# Side-chain changes in a minibinder against a Streptomyces RICIN domain protein

A surface that mixes hydrophobic side chains with exposed backbone poses a double problem: a binder must bury the nonpolar groups while leaving the polar ones with hydrogen-bond partners. The site studied here, on a RICIN domain-containing protein from Streptomyces, was such a surface, made of strands and loops. Every structure and binding effect described was computed, and none was measured.

Target sequence: MFFPAGSRTLGESARPVPPRGAERVGFPLRTSVPVGGCTVTVATIKTGKTGKTARKTLRKAGFTGAAAAFALGLVGLTGADAAAASAKVQIVYTLAINSHSVKCLDVPENSNSNNQGIEQFGCNGNGNQLWTRVSLGNGFFQLMNENSHKCLDVRGHSTSDRAVVVQNGCTTDTSQQWLLRQVGVGFQVVARHSGKCATVADSSRADKAGIIQFPCGATGTLSDNWQFG

Starting binder sequence: MELYPGETPEEQAERKRRFMNPIEIVEKRQKKLGNLSDEDKKELKKLRKEIKKAIKNGDFEKVLKLMRKYFKLFNEKNIDIIQ

A model of the two together, with the target as the first chain:
């Protein structure tokens, strides 16, 4: 089994999605502006990277005149937040249910901390067990927790077996990027940086068992198999 | 799930309830979304009855397969909007 490029060569899993504005970010966003809500500006207001771009359009004239700022429509400014959701998206959160234990991917104690180890726990539907997939446009997703608004990650960007799966503030690191691979009754959740799967440690059925990364399929159980609902 | 050696009836009942937990949670949240057609609601209800029956019969491989169908249908009808 090939890992790095292997995952990419394996049937083109990294399908050629157009680079969503993520790479050419300066593009698509600059167009729409909520009329009347045109505020600052600009940009910059921390629309992530586009924040700076929006600041640029603040130069008076994008190219010189007030028209430039006007032409940009400044979505970048109040649209900083819109950039995150691009369309009128209704965010849907789901449980992630382990097929081996029938327990849920869980952030212990409703923690909002970075580096908090993730566990499985009896499903209860509270926000710390609810996750949404944030598409990156290239076939990979971040998995963001409803309670903490943090992303599923592998501690320390580790590629090692048994590295702890945690939550961290959402970044562009490939340790926070996951692919769903359909296998049998559910999905393997494959980390981009390592090619390994989010797995319940030791194929445990117990509450509070930790989630680790581990070679996909290697346990011989459904402990790396998840259903989303 | 078959009986485990030494398992009490209470422990077995808890294990069976664990399989219904996610289904009940999803249904409760589905009602809040309010966007399923009557046909979709009928199909989901049918699948839920089949899941309950499989759990009662202890056919837990079938339970996992039916859960997959249930969640797939639920996801297709409640659209993970352009994420």
């Amino acid at each position: 089994m090939f890992f790095p490029a292997g995952s990419r060569t394996l049937g083109e899993s990294a399908r050629p999605v157009p680079p969503r504005g993520a790479e050419r970010v300066g593009f698509p966003l600059r167009t729409s502006v909520p009329v009347g809500g045109c505020t600052v500006t600009v940009a910059t207001i921390k629309t992530g990277k586009t924040g700076k771009t929006a600041r640029k359009t603040l130069r008076k004239a994008g190219f010189t005149g007030a028209a430039a700022a006007f032409a940009l429509g400044l979505v970048g400014l109040t649209g900083a937040d819109a950039a995150a959701a691009s369309a009128k998206v209704q965010i849907v959160y789901t449980l992630a249910i382990n097929s081996h234990s029938v327990k849920c991917l869980d952030v212990p104690e409703n923690s909002n901390s970075n580096n908090q180890g993730i566990e499985q726990f009896g499903c209860n539907g509270n926000g710390n067990q609810l996750w949404t997939r944030v598409s990156l446009g290239n076939g990979f997703f971040q998995l963001m927790n409803e309670n903490s608004h943090k992303c599923l990650d592998v501690r320390g960007h580790s590629t090692s077996d048994r590295a702890v799966v945690v939550q961290n503030g959402c970044t562009t690191d490939t340790s926070q990027q996951w692919l769903l691979r359909q296998v049998g009754v559910g999905f393997q959740v494959v980390a981009r940086h390592s090619g390994k799967c989010a797995t319940v440690a030791d194929s445990s059925r117990a509450d509070k068992a930790g989630i680790i990364q581990f070679p996909c399929g290697a346990t011989g159980t459904l402990s790396d198999n998840w259903q989303f609902g | 799930m078959e009986l485990y050696p030494g398992e009490t009836p209470e422990e077995q009942a808890e294990r069976k309830r664990r399989f219904m937990n996610p289904i009940e949670i999803v249904e409760k949240r589905q009602k809040k979304l309010g966007n399923l057609s009557d046909e979709d609601k009928k199909e989901l209800k049918k699948l839920r009855k089949e899941i309950k029956k499989a759990i009662k019969n202890g056919d837990f491989e079938k339970v996992l397969k039916l859960m997959r169908k249930y969640f797939k249908l639920f996801n297709e009808k409640n659209i993970d909007i352009i994420q």

The 83-residue minibinder met the target through helices 1 and 3. Each variant was built from and compared with the reference, the best design at that point. Target residues are labelled as such, and all others belong to the binder.

## 1. M67A+R68K

In helix 3, M67 grazed target I97, V102 and Q227. R68 hydrogen-bonded to target Q182, lay against target V185 and F187, and bonded through its backbone to target Q227.

Computed binding fell sharply, and the starting design remained the reference. No reliable pose was obtained. Lost bulk or the lost guanidinium group may have mattered, but the two could not be separated.

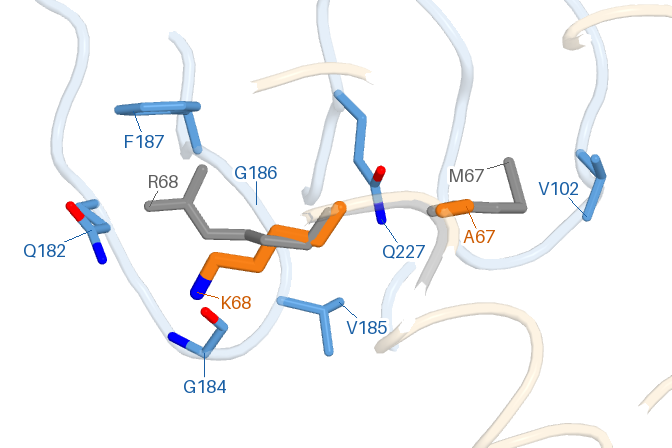
M67A+R68K overlaid on the reference pose near target V102, Q182, V185 and Q227, with old side chains gray, new ones orange and target residues blue. In every panel, a dashed line is a polar contact in that particular model; only those that persist from model to model count as bonds in the text.

## 2. V26I+L64W+M67N

V26 in helix 1 rested on target G229, L64 in helix 3 lay against target S99 and V185, and M67 made only light contact.

Predicted affinity was essentially unchanged, so the reference stood. In a shifted pose, W64 extended to target I97 and V102 and hydrogen-bonded to the backbone of target S99. I26 only brushed the target, N67 lost contact, and R68 left target Q182. Gains and losses may have cancelled.

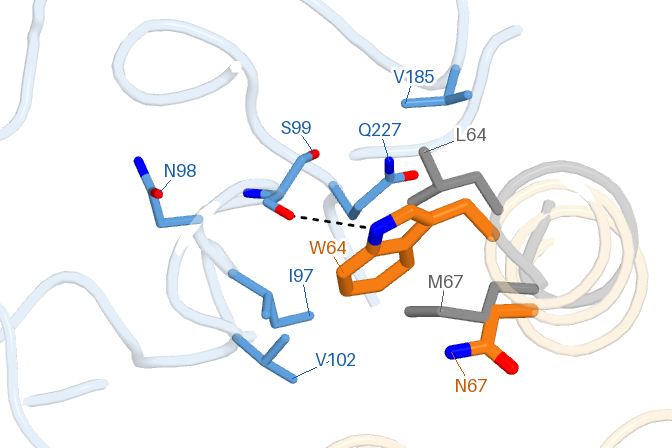
L64W+M67N near target I97, S99, V102 and V185, with the old binder overlaid on the new pose.

## 3. P22Y+I82M

P22 in helix 1 sat against target I97, while I82, at the end of helix 3, had no lasting contact.

The pair was computed to be strongly favorable and became the reference. Y22 covered both target L95 and I97, whereas M82 only skimmed target Q90. The pose shifted, bringing L3 and Y4 of the N-terminal loop against target L222. Fuller burial of the hydrophobic strand, perhaps with relief from a helical proline, was a plausible cause, though neither change was tested alone.

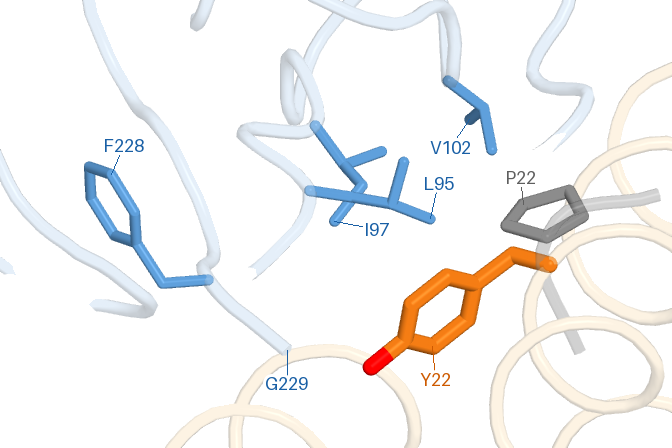
P22Y beside target L95, I97 and V102.

## 4. F19K+Y22F+I81V

F19 in helix 1 lay on target V102 and Y22 on target L95 and I97. I81 lightly touched target Q90 and V92.

These changes were expected to reduce affinity greatly and were dropped. The binder could not be placed reliably. Y22F and I81V were conservative, so suspicion fell on the charge that F19K put opposite a nonpolar valine.

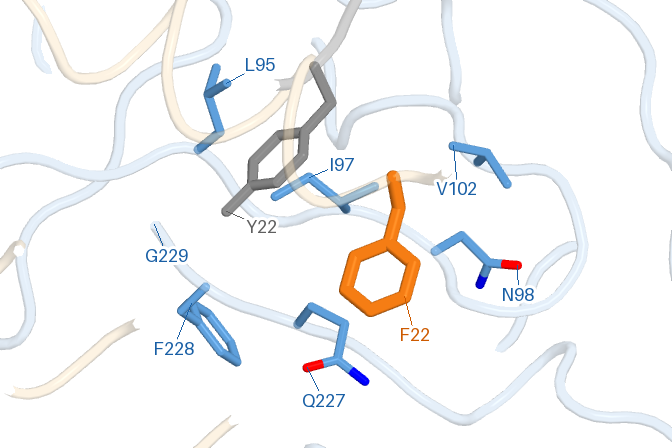
Y22F overlaid on the reference pose near target L95, I97 and V102.

## 5. L3F+L64I

L3 contacted target L222, and L64 contacted target S99, V185 and Q227.

Computed binding dropped steeply, leaving the reference in place. F3 added target V185 to its contacts, while I64 lost target S99 and R68 lost a bond to the backbone of target G184. Since tryptophan had been tolerated at 64, isoleucine's β-branching may have fitted poorly, but the contacts did not explain so large a loss.

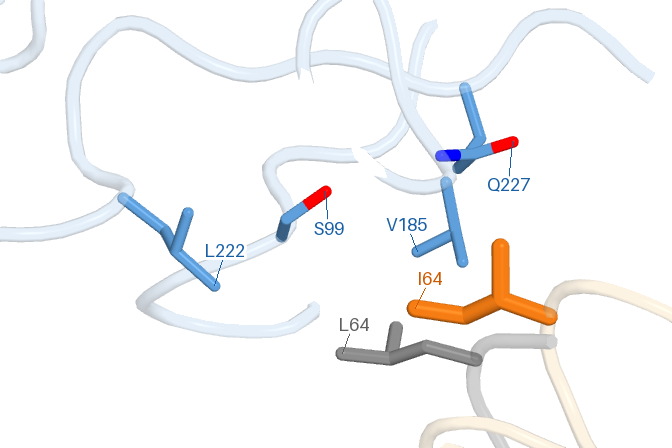
L64I among target S99, V185, L222 and Q227.

## 6. R15N+D80Q

R15 in helix 1 hydrogen-bonded to the backbone of target H100, close to the like-charged target R205. D80 had no stable contact in this reference.

The pair was computed to be highly unfavorable and was discarded. No dependable pose emerged. Asparagine was probably too short to keep arginine's backbone bond, although an effect of D80Q could not be excluded.

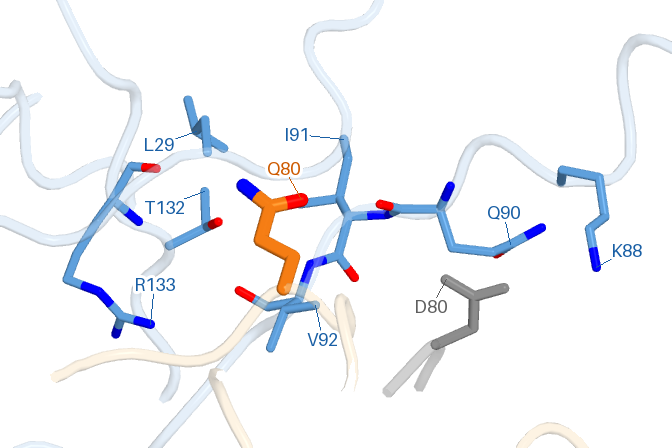
D80Q overlaid on the reference pose near target Q90, V92 and R133.

## 7. E11R+N21S+K65L

In helix 1, E11 formed a salt bridge with target R205 and N21 bonded to the backbone of target C123. K65 in helix 3 leaned on target V185.

Expected affinity hardly moved, and the reference was kept. R11 stayed against target R205 despite their like charges, and E7 lost its own salt bridge there. S21 only grazed target C123, which Y22 now contacted, and L65 retained target V185. The lost polar interactions therefore appeared dispensable or easily compensated.

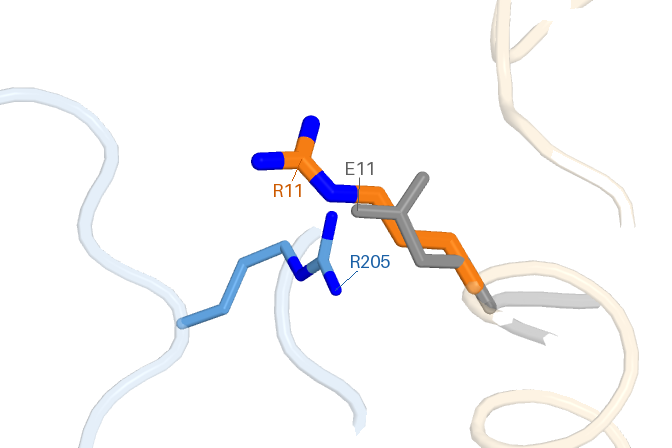
E11R beside target R205.

## 8. Y4F+E11P+I25W

Y4 bonded to the backbone of target S99 and lay against target H100 and L222. E11 paired with target R205, and I25 in helix 1 sat on target L95, C123 and N124.

Computed binding went far down, and the variant was rejected. Its placement was uncertain, and each change offered an explanation: F4 lacked the hydroxyl, P11 could break the helix, and W25 may have been too bulky.

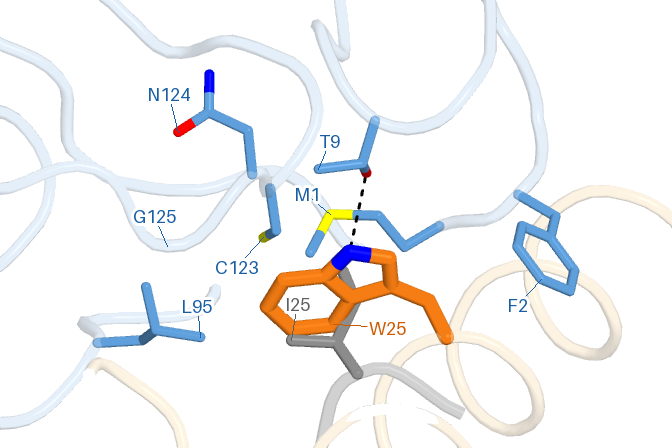
I25W near target L95, C123, N124 and G125.

## 9. L3A+F71I

L3 touched target L222, and F71 in helix 3 lay against the aromatic target F187 and F228.

A large reduction in affinity was predicted, so neither change was kept. A3 lost contact, and Y4 also left target L222. I71 reached target Q227, F228 and G229 but not F187. Smaller side chains probably left both hydrophobic patches less well covered.

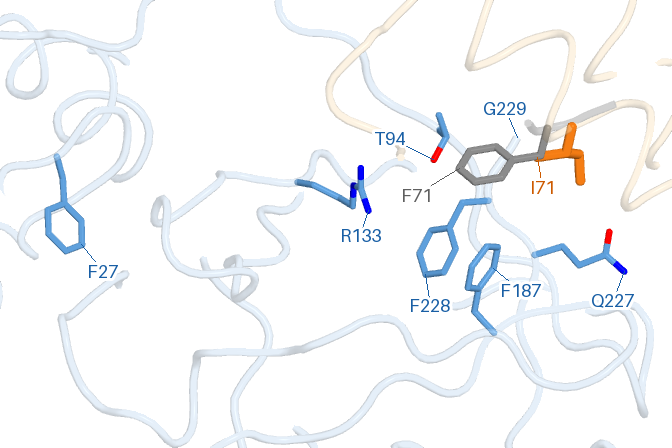
F71I near target F187, Q227, F228 and G229.

## 10. N21W+F71L+K72Q

N21 bonded to the backbone of target C123, and F71 met target F187 and F228. K72 brushed target Q182 and F187.

This combination was computed to be very unfavorable and was set aside. W21 kept the backbone bond, but L71 contacted only target Q227, Q72 lost contact, and R18 lost its bond to the backbone of target S101. The result again suggested that an aliphatic residue could not replace the ring at 71, though the bulk of W21 may have contributed.

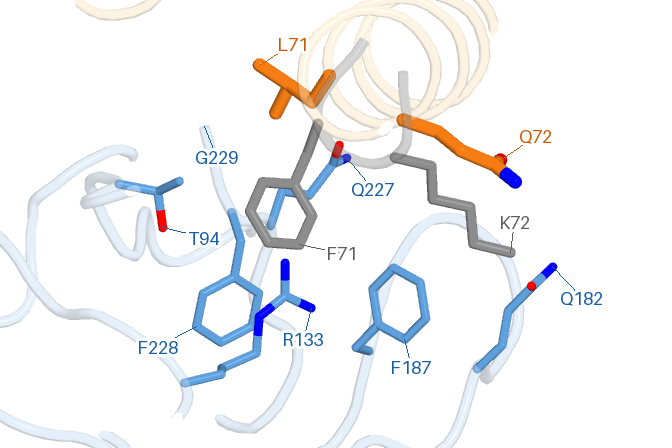
F71L+K72Q near target Q182, F187, Q227 and F228.

## 11. N75Q+I81L

In helix 3, N75 hydrogen-bonded to target R133, and I81 skimmed target Q90 and V92.

Computed binding held level, and the reference stayed. Q75 made only faint contact with target R133, and L81 had no steady partner. Both positions seemed peripheral.

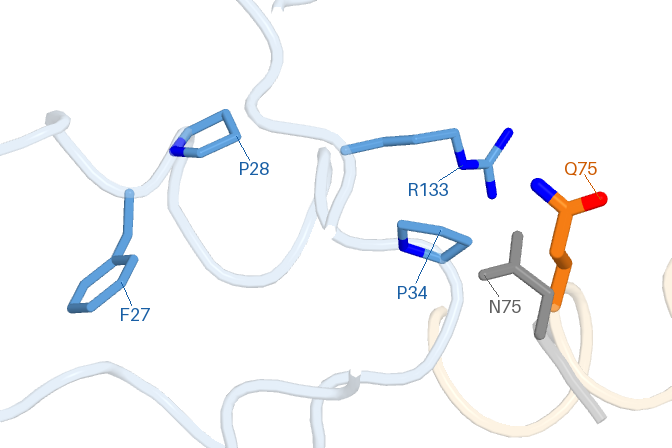
N75Q near target F27, P28 and R133.

## 12. L3H+I25R+I81T

L3 rested on target L222 and I25 on target L95, C123 and N124, while I81 made slight contact.

The three changes were expected to reduce affinity severely and were not retained. The binder adopted a different pose, with H3 and T81 off the target. R25 bonded to target N126 and the backbone of target N124, but these bonds apparently did not repay the lost nonpolar packing.

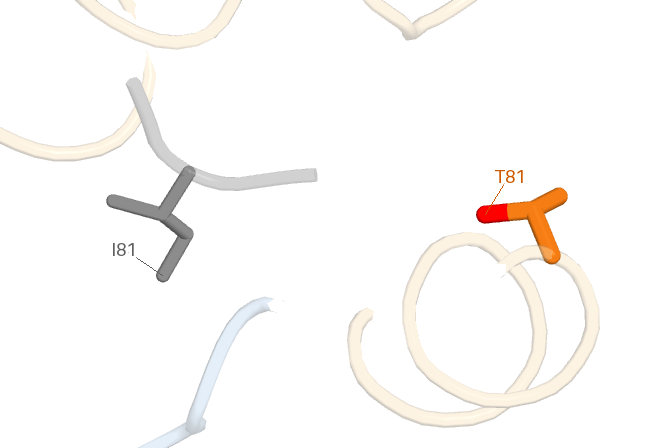
I81T with the old binder overlaid on the new pose and no target residue close enough to be drawn.

## 13. Y22E+F71L

Y22 covered target L95 and I97, and F71 lay against target F187 and F228.

Predicted binding declined drastically, and the reference was unchanged. No trustworthy pose was found. A carboxylate facing aliphatic residues would be costly to bury, and F71L had already appeared in an unfavorable variant, so either could have been responsible.

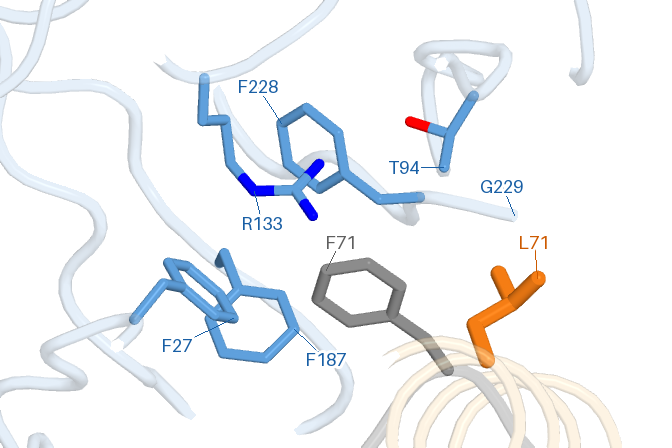
F71L overlaid on the reference pose near target F187, F228 and G229.

## 14. L64Y+K77L

L64 contacted target S99, V185 and Q227, while K77 in helix 3 had no regular partner.

The pair was computed to be neutral and was not adopted. Y64 kept those contacts and, like W64, bonded to the backbone of target S99. L77 grazed target R55 and R59. In the shifted pose R68 left target Q182 and K65 left target V185, perhaps offsetting the gain.

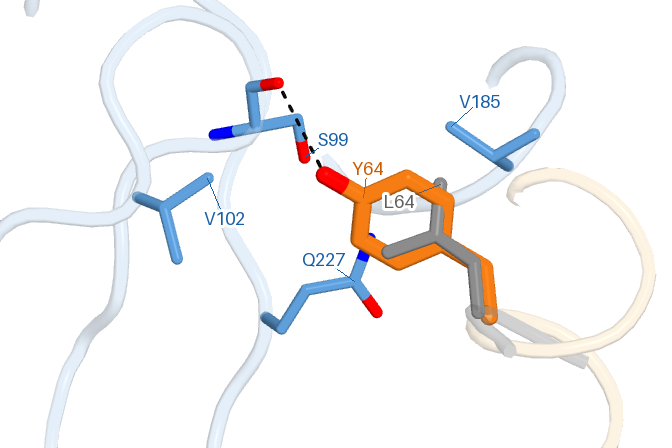
L64Y near target S99, V185 and Q227, with the old binder overlaid on the new pose.

## 15. Y22I+L33Y+R68E

Y22 lay on target L95 and I97, and L33, in the loop after helix 1, had no stable contact. R68 lay against target Q182 and F187 and bonded to the backbone of target G184.

These changes were expected to enhance affinity, and the variant became the reference. I22 packed against target I97, V102 and C123. Y33 reached target V92 and bonded to the backbone of target Y93, while E68 hydrogen-bonded to target Q182 and touched target V185. The added loop contact may have helped, although no change was isolated. Neither a ring at 22 nor a positive charge at 68 appeared necessary.

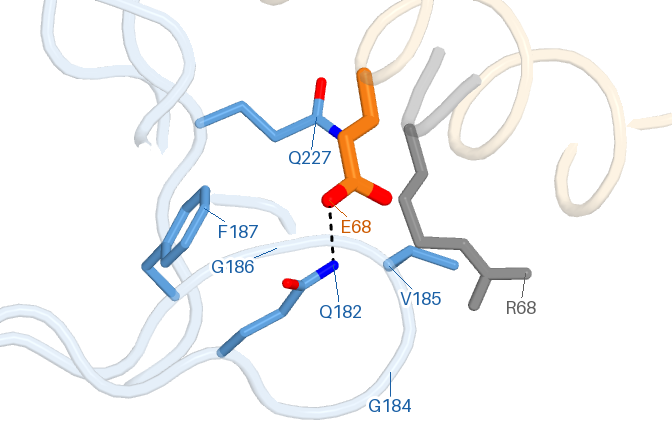
R68E near target Q182, G184, V185 and F187.

## 16. R18L+E61Y+N75Q

R18 in helix 1 bonded to the backbone of target S101 and lay against target V102 and the like-charged K103. In helix 3, E61 had no lasting contact and N75 brushed target F228.

Computed binding was about the same, so the reference was retained. L18 kept only target V102, Y61 met target V185, and Q75 bonded to the backbone of target F228. E11 regained its salt bridge, but Y33 lost its contacts, suggesting an even trade.

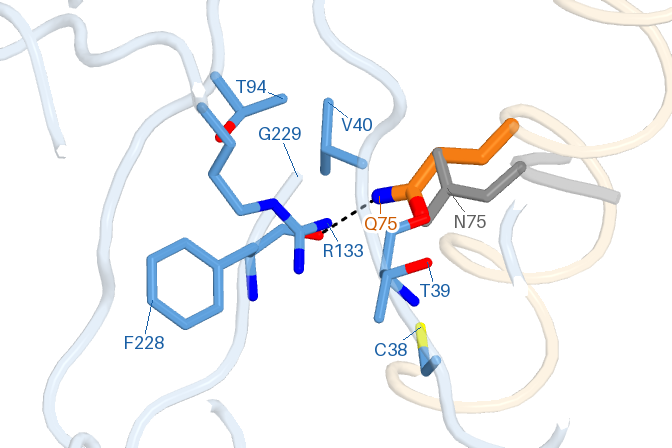
N75Q near target R133, F228 and G229.

## What the target favored

Variant 15 was the best design overall. It differed from the start by P22I+L33Y+R68E+I82M, with a confidently modelled interface and much stronger predicted binding.

Final binder sequence: MELYPGETPEEQAERKRRFMNIIEIVEKRQKKYGNLSDEDKKELKKLRKEIKKAIKNGDFEKVLKLMEKYFKLFNEKNIDIMQ

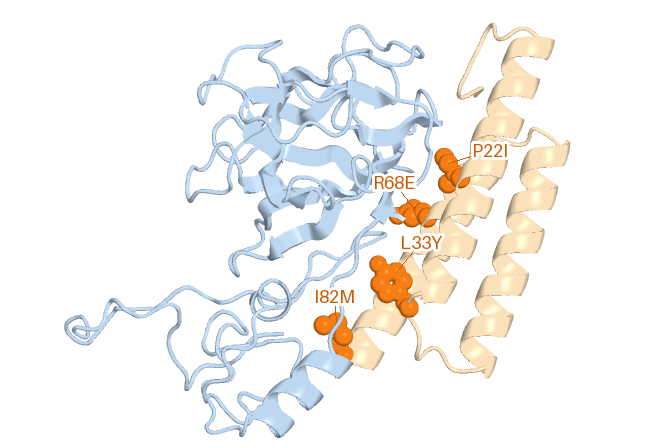
The final complex, with the target pale blue, the binder pale orange and the side chains that differ from the start as orange spheres.

Because changes always came in groups, preferences at single positions remained inferences. The predictions favored a hydrophobic center: F19 on target V102, isoleucine or tyrosine at 22 over target I97, I25 against target C123 and N124, and an aromatic F71 beside target F228. Around it they favored side chains able to reach the target's backbone, notably Y4 and R15 at target S99 and H100, with R29 and possibly Y33 at target Y93. Near target V185, position 64 accepted leucine, tryptophan or tyrosine, and 68 accepted arginine or glutamate as a partner for target Q182. Positions 11, 18, 21 and 75 each tolerated a substitution.

The predictions disfavored variants with a charge at 19, 22 or 25, an aliphatic residue at 71, tryptophan at 21 or 25, isoleucine at 64, proline within helix 1, or a replacement for L3. Extra contacts did not in themselves raise computed binding, and the favored designs kept the nonpolar center covered and the surrounding backbone paired.